Side-chain preferences of a minibinder against KdsC

The site on the bacterial enzyme 3-deoxy-D-manno-octulosonate 8-phosphate phosphatase (KdsC) posed a problem of mixed chemistry. Alanine, valine, leucine and proline lay among exposed backbone groups and charges of both signs, so a binder had to cover nonpolar surface while accommodating its polar neighbours. The starting design, a minibinder of 63 residues, met this surface with two helices.

Target sequence: MNQDWTPEQFAQCARRLKLVLTDCDGVLTDGGVYYSKHGEELKRFNIRDGMAVERLRLLAGIETGIVSGELSPSVARRAEKLQITELHLGSKDKAATVKAILERLNLNSREVAYVGDDVNDLPAFAVVGLTACPGDALSEVKAAAHIVLGRPGGHGVFREFAEMVLKARADAGAL

Starting binder sequence: GLSFAEYLRLLRRAFEEADEDPSVHIYVIVDLRGFTEEQRRILYEIMRVLREMGRIHIKDLSQ

A model of the two together, with the target as the first chain:
Amino acid sequence: MNQDWTPEQFAQCARRLKLVLTDCDGVLTDGGVYYSKHGEELKRFNIRDGMAVERLRLLAGIETGIVSGELSPSVARRAEKLQITELHLGSKDKAATVKAILERLNLNSREVAYVGDDVNDLPAFAVVGLTACPGDALSEVKAAAHIVLGRPGGHGVFREFAEMVLKARADAGAL
Amino acid sequence: GLSFAEYLRLLRRAFEEADEDPSVHIYVIVDLRGFTEEQRRILYEIMRVLREMGRIHIKDLSQ
């Protein structure tokens, strides 16, 4: 956990969560994209992260959303498979996007987490109650996040975050 | 002065307080001299979103 956070503070935030928002590239992927003359062809997703989405929903009633600066058909197909309805592609102003989500869903910022890896995620960190980043995130992102996760992006880091939330809720009897 | 990370946390706290209580007005003074252009751009982006709430008032001494 970052300097100003205790396990008790994390557990309090975890108990309140209703939504986890995440960037895609550099969190759900390792940032790699396969291109052809026709543009983006493939992104690689980690199956453990997909299971994390289902476990958060089924065990804790926590939904997952994606906020990406990119327009990407592969992300849309992945979200469809995982039944992610909060899908926000082409977002160039992530703070505004997240604030609009809070207002539309009638959520308090303390009920929302954001997982991001790059400086364009920092505006989203300002408008949620719990922030996390992969272990390979940029140094400025690590300094700003509440939690620096151990795994790198694309290698189960979203699952790692989800399991921390689920464990904290189970320990508090909130499952 | 505050570091970049500390300003991010300050602005997050301001948002959180205004979001929790619609009757609250928050007043923030910032000084962004000494930050990189990218860091200032990020902070300005956040400040614009916060000002749109109409209840967070930010004075920027660096302008």

Every structure and effect reported here came from computation rather than measurement. Each mutant was made from the best design so far and compared with it, and all mutations were in the binder.

The pair L8Y and R12M, both in the first helix, was predicted to weaken binding. Binder L8 had rested against target L122, while binder R12 had lain across target F125, A126 and H146 and hydrogen bonded to the histidine. The mutant could not be placed reliably, so its contacts were unknown. Either the bulk of tyrosine or the loss of arginine's polar tip could have been responsible.

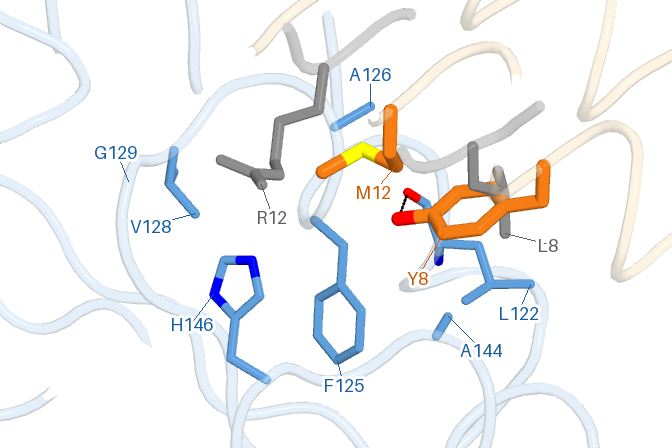
L8Y and R12M near target L122, F125, A126 and H146, with old side chains in gray, new ones in orange and target residues in blue. These views use one predicted model apiece and draw its polar contacts as dashes; only those that persist from model to model count as bonds in the text.

R12A alone also weakened predicted binding. No dependable pose emerged, but alanine was probably too short to cover target F125 and A126, and its side chain could not hydrogen bond to target H146. The binder kept its arginine.

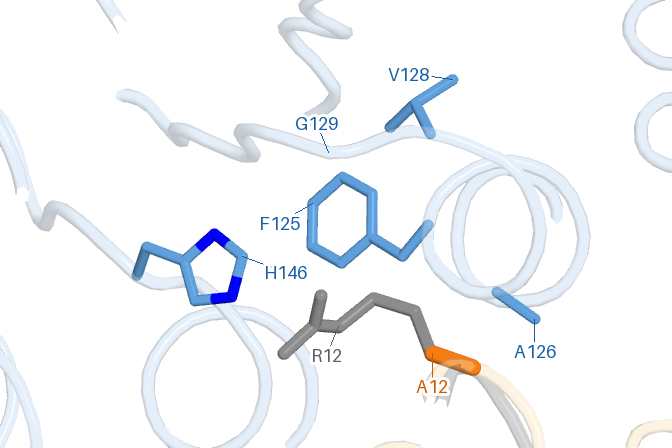
R12A, with the mutant laid onto the earlier design's pose, beside target F125, A126 and H146.

Combining D19H in the first helix with V49M in the second was predicted to weaken binding. Binder D19 had hydrogen bonded to the backbone of target S109, and binder V49 had sat against target A95, A96 and K99. Larger side chains might have fitted poorly at either place, but the mutant's placement was too uncertain to show this.

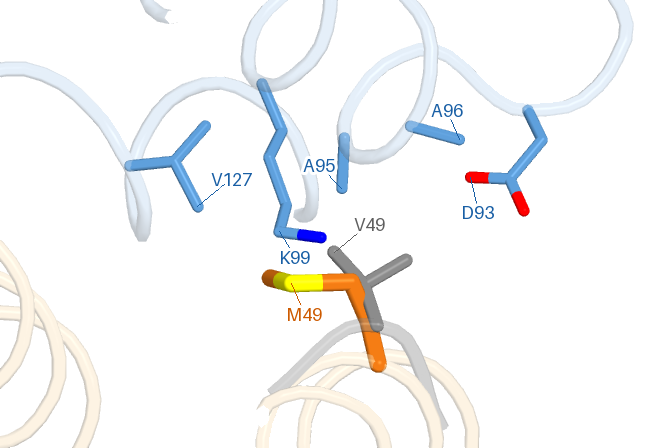
V49M and the nearby target residues A95, A96 and K99.

With L8G and E45R, predicted binding was weaker. Glycine removed the side chain that had met target L122, and it also tends to destabilize helices. In the second helix, arginine reversed a negative charge close to target D93, which in principle could have relieved repulsion. With no trustworthy pose and both changes made together, the effect of E45R itself remained unknown.

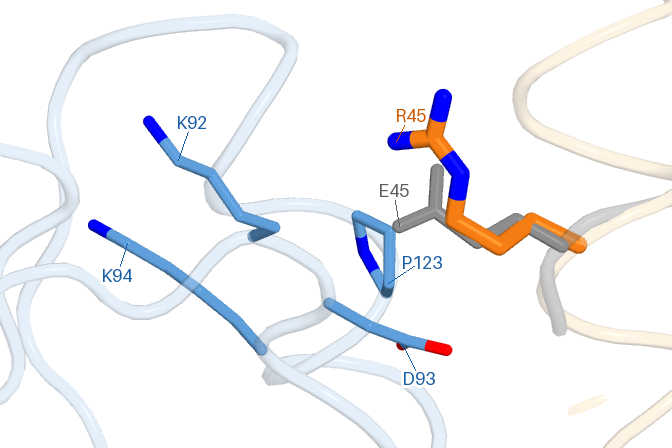
E45R beside target K92, D93, K94 and P123.

E16T together with E45Q was predicted to strengthen binding greatly. Binder E16 had formed a salt bridge with target R110, whereas threonine only grazed target S109 and V128. At binder position 45, neutral glutamine replaced the acid near target D93, hydrogen bonded to that residue and lay against both it and target P123. Elsewhere, the backbone of binder D19 gained a hydrogen bond to target N108, and binder I42 lost contact with target V119. Turning repulsion into a hydrogen bond was a plausible source of the gain, although the mutations were not separated. Both were carried forward in the new best design so far.

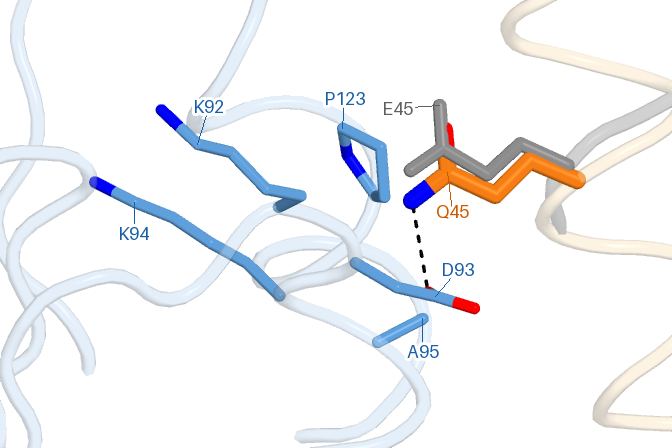
E45Q with target D93, P123 and their neighbours.

R12M and E20I made predicted binding much weaker. Methionine still covered target F125, A126 and H146 but lacked the hydrogen bond to the histidine. Isoleucine likewise touched target R110 without the salt bridge that binder E20 had made. Binder D19 also lost hydrogen bonds to target N108 and S109, while binder T16 picked up contacts with target S109 and R110. Nonpolar contact appeared to be a poor substitute for polar bonds along this helix.

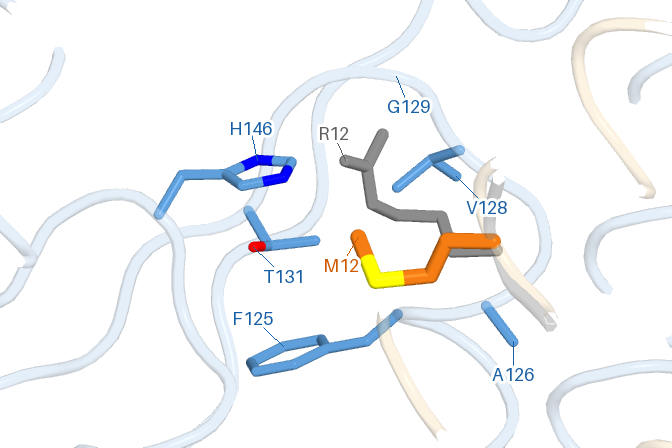
R12M among target F125, A126, T131 and H146.

The single mutation D19L was predicted to weaken binding sharply. Binder D19 had made a network of hydrogen bonds with target N108 and S109, including the serine's backbone. Leucine merely leaned on target S109, and the hydrogen bond from binder Q45 to target D93 disappeared too. A carboxylate accepts hydrogen bonds from amides and hydroxyls, and leucine probably left those groups without a partner.

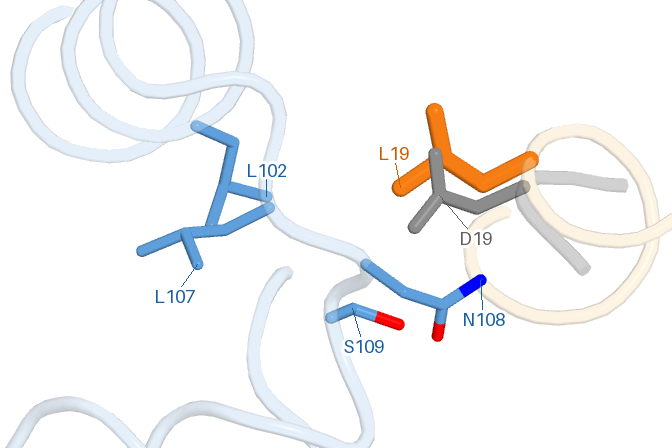
D19L next to target L102, L107, N108 and S109.

I42V and L50F, both in the second helix, left predicted binding about the same. Valine preserved isoleucine's contacts with target L122 and P123. Binder L50 had only brushed target V127, and phenylalanine found no consistent partner. Binder T16 and E38 gained contacts with target R110 and V119, respectively, while binder Q45 lost its hydrogen bond to target D93. The pair seemed tolerated but was not kept.

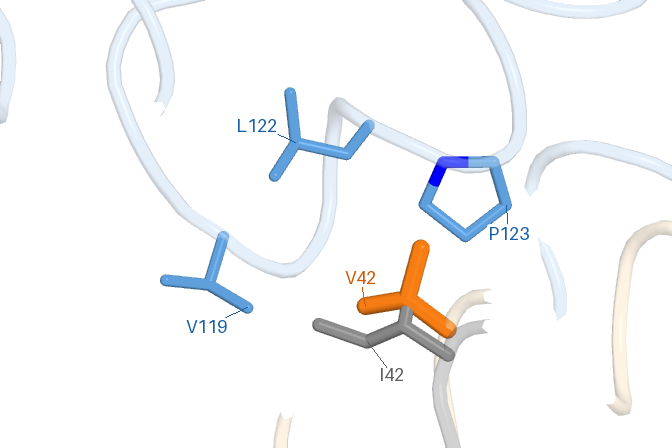
I42V facing target V119, L122 and P123.

Q45D was predicted to weaken binding. Glutamine had hydrogen bonded to target D93 and touched target P123, but aspartate held no lasting contact with the target. It was shorter and returned a negative charge to the neighbourhood of an acid. This isolated change supported the idea that glutamine had contributed to the earlier gain.

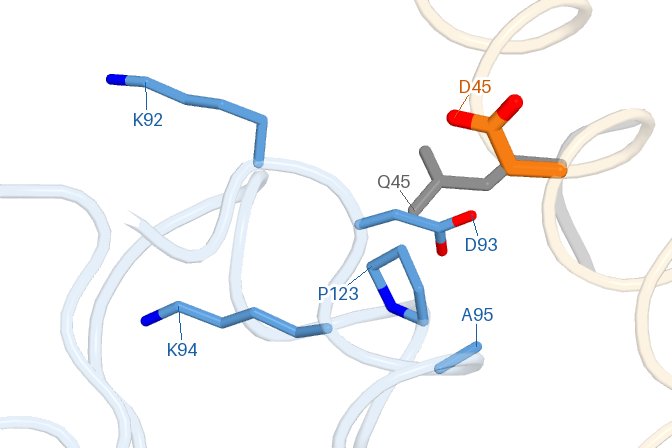
Q45D in the vicinity of target K92, D93 and P123.

F4R, near the start of the first helix, made little difference to predicted binding. Phenylalanine had contacted target L122 and E140. Arginine gave up the leucine and formed a salt bridge with the glutamate, while binder Q39 lost its own hydrogen bond to that glutamate and binder L8 reached target F125. Gains and losses apparently cancelled, and binder F4 stayed.

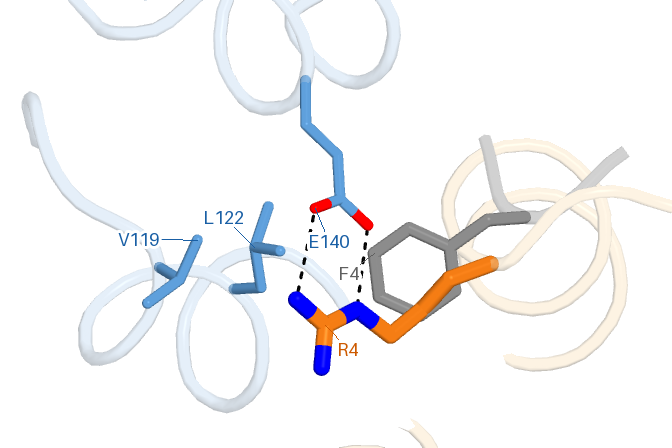
F4R alongside target V119, L122 and E140.

L8V produced a large strengthening of predicted binding. Where leucine had met target L122, valine met target A144. Binder A5 and R9 also came into contact with that alanine, and binder R12 gained a hydrogen bond to target T131, although binder I42 and M53 lost touch with target L122 and K99, respectively. The shorter side chain probably let the first helix settle closer to the target, so that its neighbours fitted better. This mutant became the best design so far.

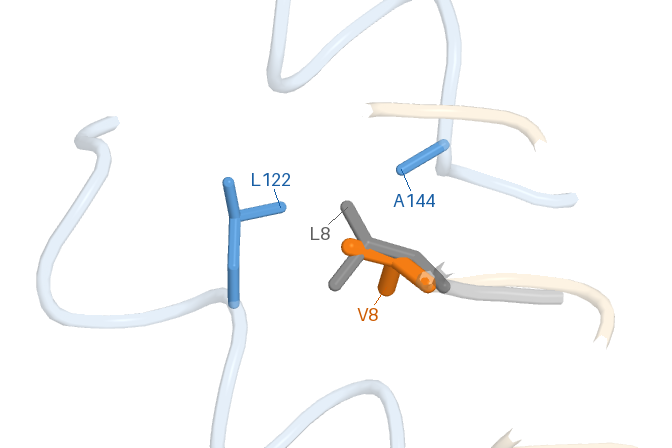
L8V with target L122 and A144.

The mutant carrying R12K and I42V was predicted to bind far more weakly. Binder R12 had hydrogen bonded to target T131, H146 and the backbone of A144. Lysine bonded instead to the backbone of target F125 and V128, and of the former packing it kept only target A126. Binder F15, D19 and E20 also lost interactions. Valine retained the contacts with target V119 and P123 and had been tolerated before, so lysine was the likelier cause. A positive charge alone seemed unable to replace arginine's broad, flat hydrogen-bonding group.

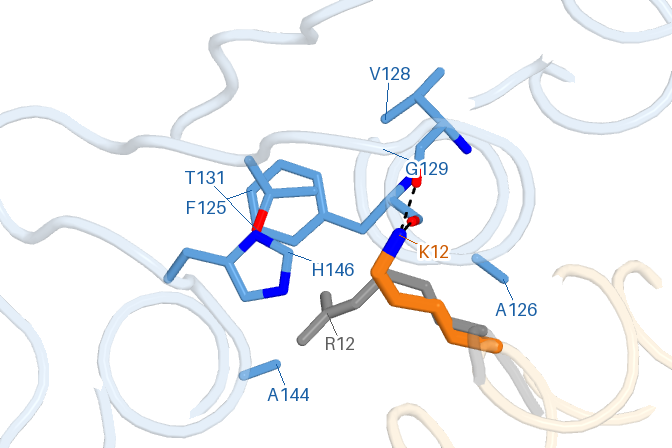
R12K surrounded by target F125, V128, T131, A144 and H146.

Predicted binding was essentially unchanged by F15M with T16N. Binder F15 had spanned target K99, L102, S109 and V127, of which methionine reached only the valine. Asparagine kept threonine's contact with target R110 and added hydrogen bonds to target S109 and the backbone of V128. These bonds may have offset the reduced packing. Neither mutation was carried forward.

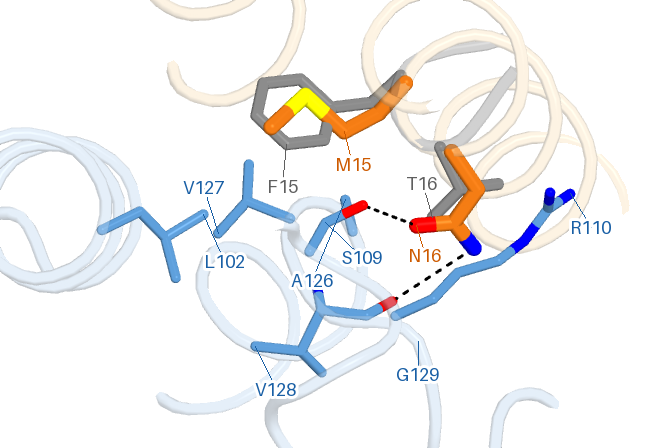
F15M and T16N near target L102, S109, R110, V127 and V128.

L11V with T16L was predicted to weaken binding substantially. Binder position 11 hardly reached target A126 with either side chain. Leucine at binder position 16 kept the contact with target R110 and added target G129, but binder R9 lost target A144, and binder R12 lost its hydrogen bonds to target T131 and the A144 backbone. The larger residue may have propped the helix away from the surface, though a cost from L11V could not be excluded.

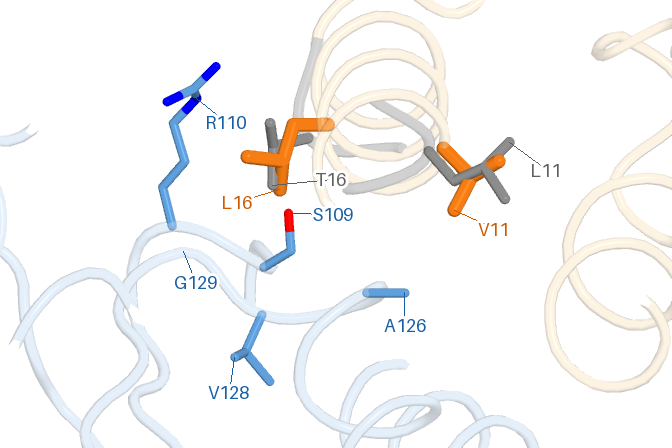
T16L and L11V beside target R110, A126 and G129.

F4L and L11F together were predicted to strengthen binding. Binder L4 touched target L122 and E140 just as phenylalanine had, and binder F11 skimmed target A126 as lightly as leucine had. Binder Q45 lost its hydrogen bond to target D93. The contacts did not explain the improvement. Both mutations entered the best design so far.

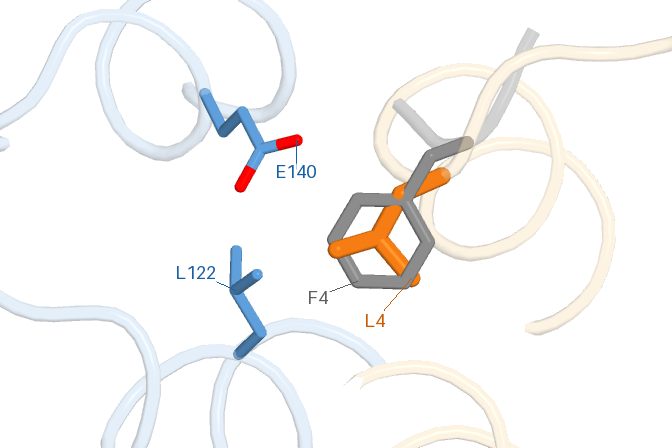
F4L next to target L122 and E140.

Restoring leucines through V8L and F11L weakened predicted binding greatly. Binder V8 had by then contacted both target L122 and A144, whereas leucine reached only the former. Binder position 11 remained marginal. Binder I42 and M53 regained contacts, but binder L4 lost target L122, binder R9 lost target A144, and binder R12 lost its bond to target T131. This largely mirrored L8V and pointed to position 8 as the main cause.

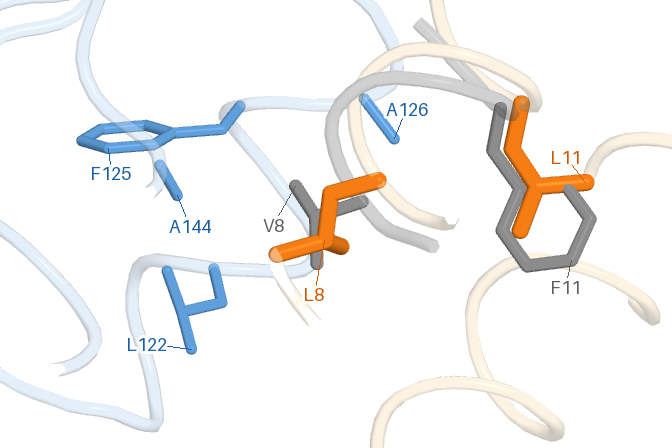
V8L and F11L with target L122, F125, A126 and A144.

D19P was predicted to weaken binding. The hydrogen bonds from binder D19 to target N108 and S109 vanished, proline made no persistent contact, and binder E20 lost a salt bridge with target R16. Like leucine, proline lacked a polar side chain, and its ring may also have distorted the helix.

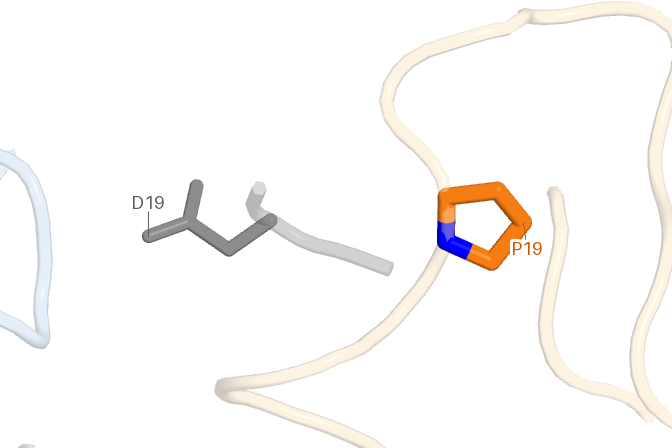
D19P, with the old binder laid onto the new pose and no target residue close enough to be drawn.

The best design overall carried F4L, L8V, L11F, E16T and E45Q. It was predicted to bind far more strongly than the starting design, and its interface was modelled with confidence.

Final binder sequence: GLSLAEYVRLFRRAFTEADEDPSVHIYVIVDLRGFTEEQRRILYQIMRVLREMGRIHIKDLSQ

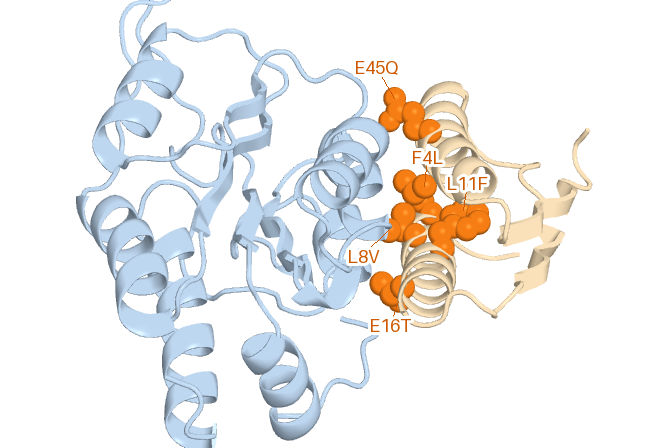
The whole final complex, with the target in pale blue, the binder in pale orange and side chains that differ from the start as orange spheres.

On the binder's first helix, the predictions favored arginine at position 12, bonded to target T131, H146 and the A144 backbone, and aspartate at position 19, bonded to target N108 and S109. They preferred a compact valine at binder position 8, against target L122 and A144, and were compatible with a small polar threonine or asparagine at binder position 16. Binder F15 covered target L102 and V127, and binder E20 paired with target R16 and R110, although neither was varied alone. Binder position 4 accepted several chemistries, and leucine there was favored in combination with binder F11.

On the second helix, the predictions favored neutral glutamine at binder position 45, near target D93, which also formed a salt bridge with binder R48. Aliphatic side chains at binder positions 42, 46 and 49 covered the surface around target V119, P123, A126 and A96. The changes to avoid, by these predictions, were replacing binder R12 or D19, placing an acid at binder position 45, and adding bulk at binder position 8 or possibly 16, where a larger side chain appeared to cost its neighbours their contacts.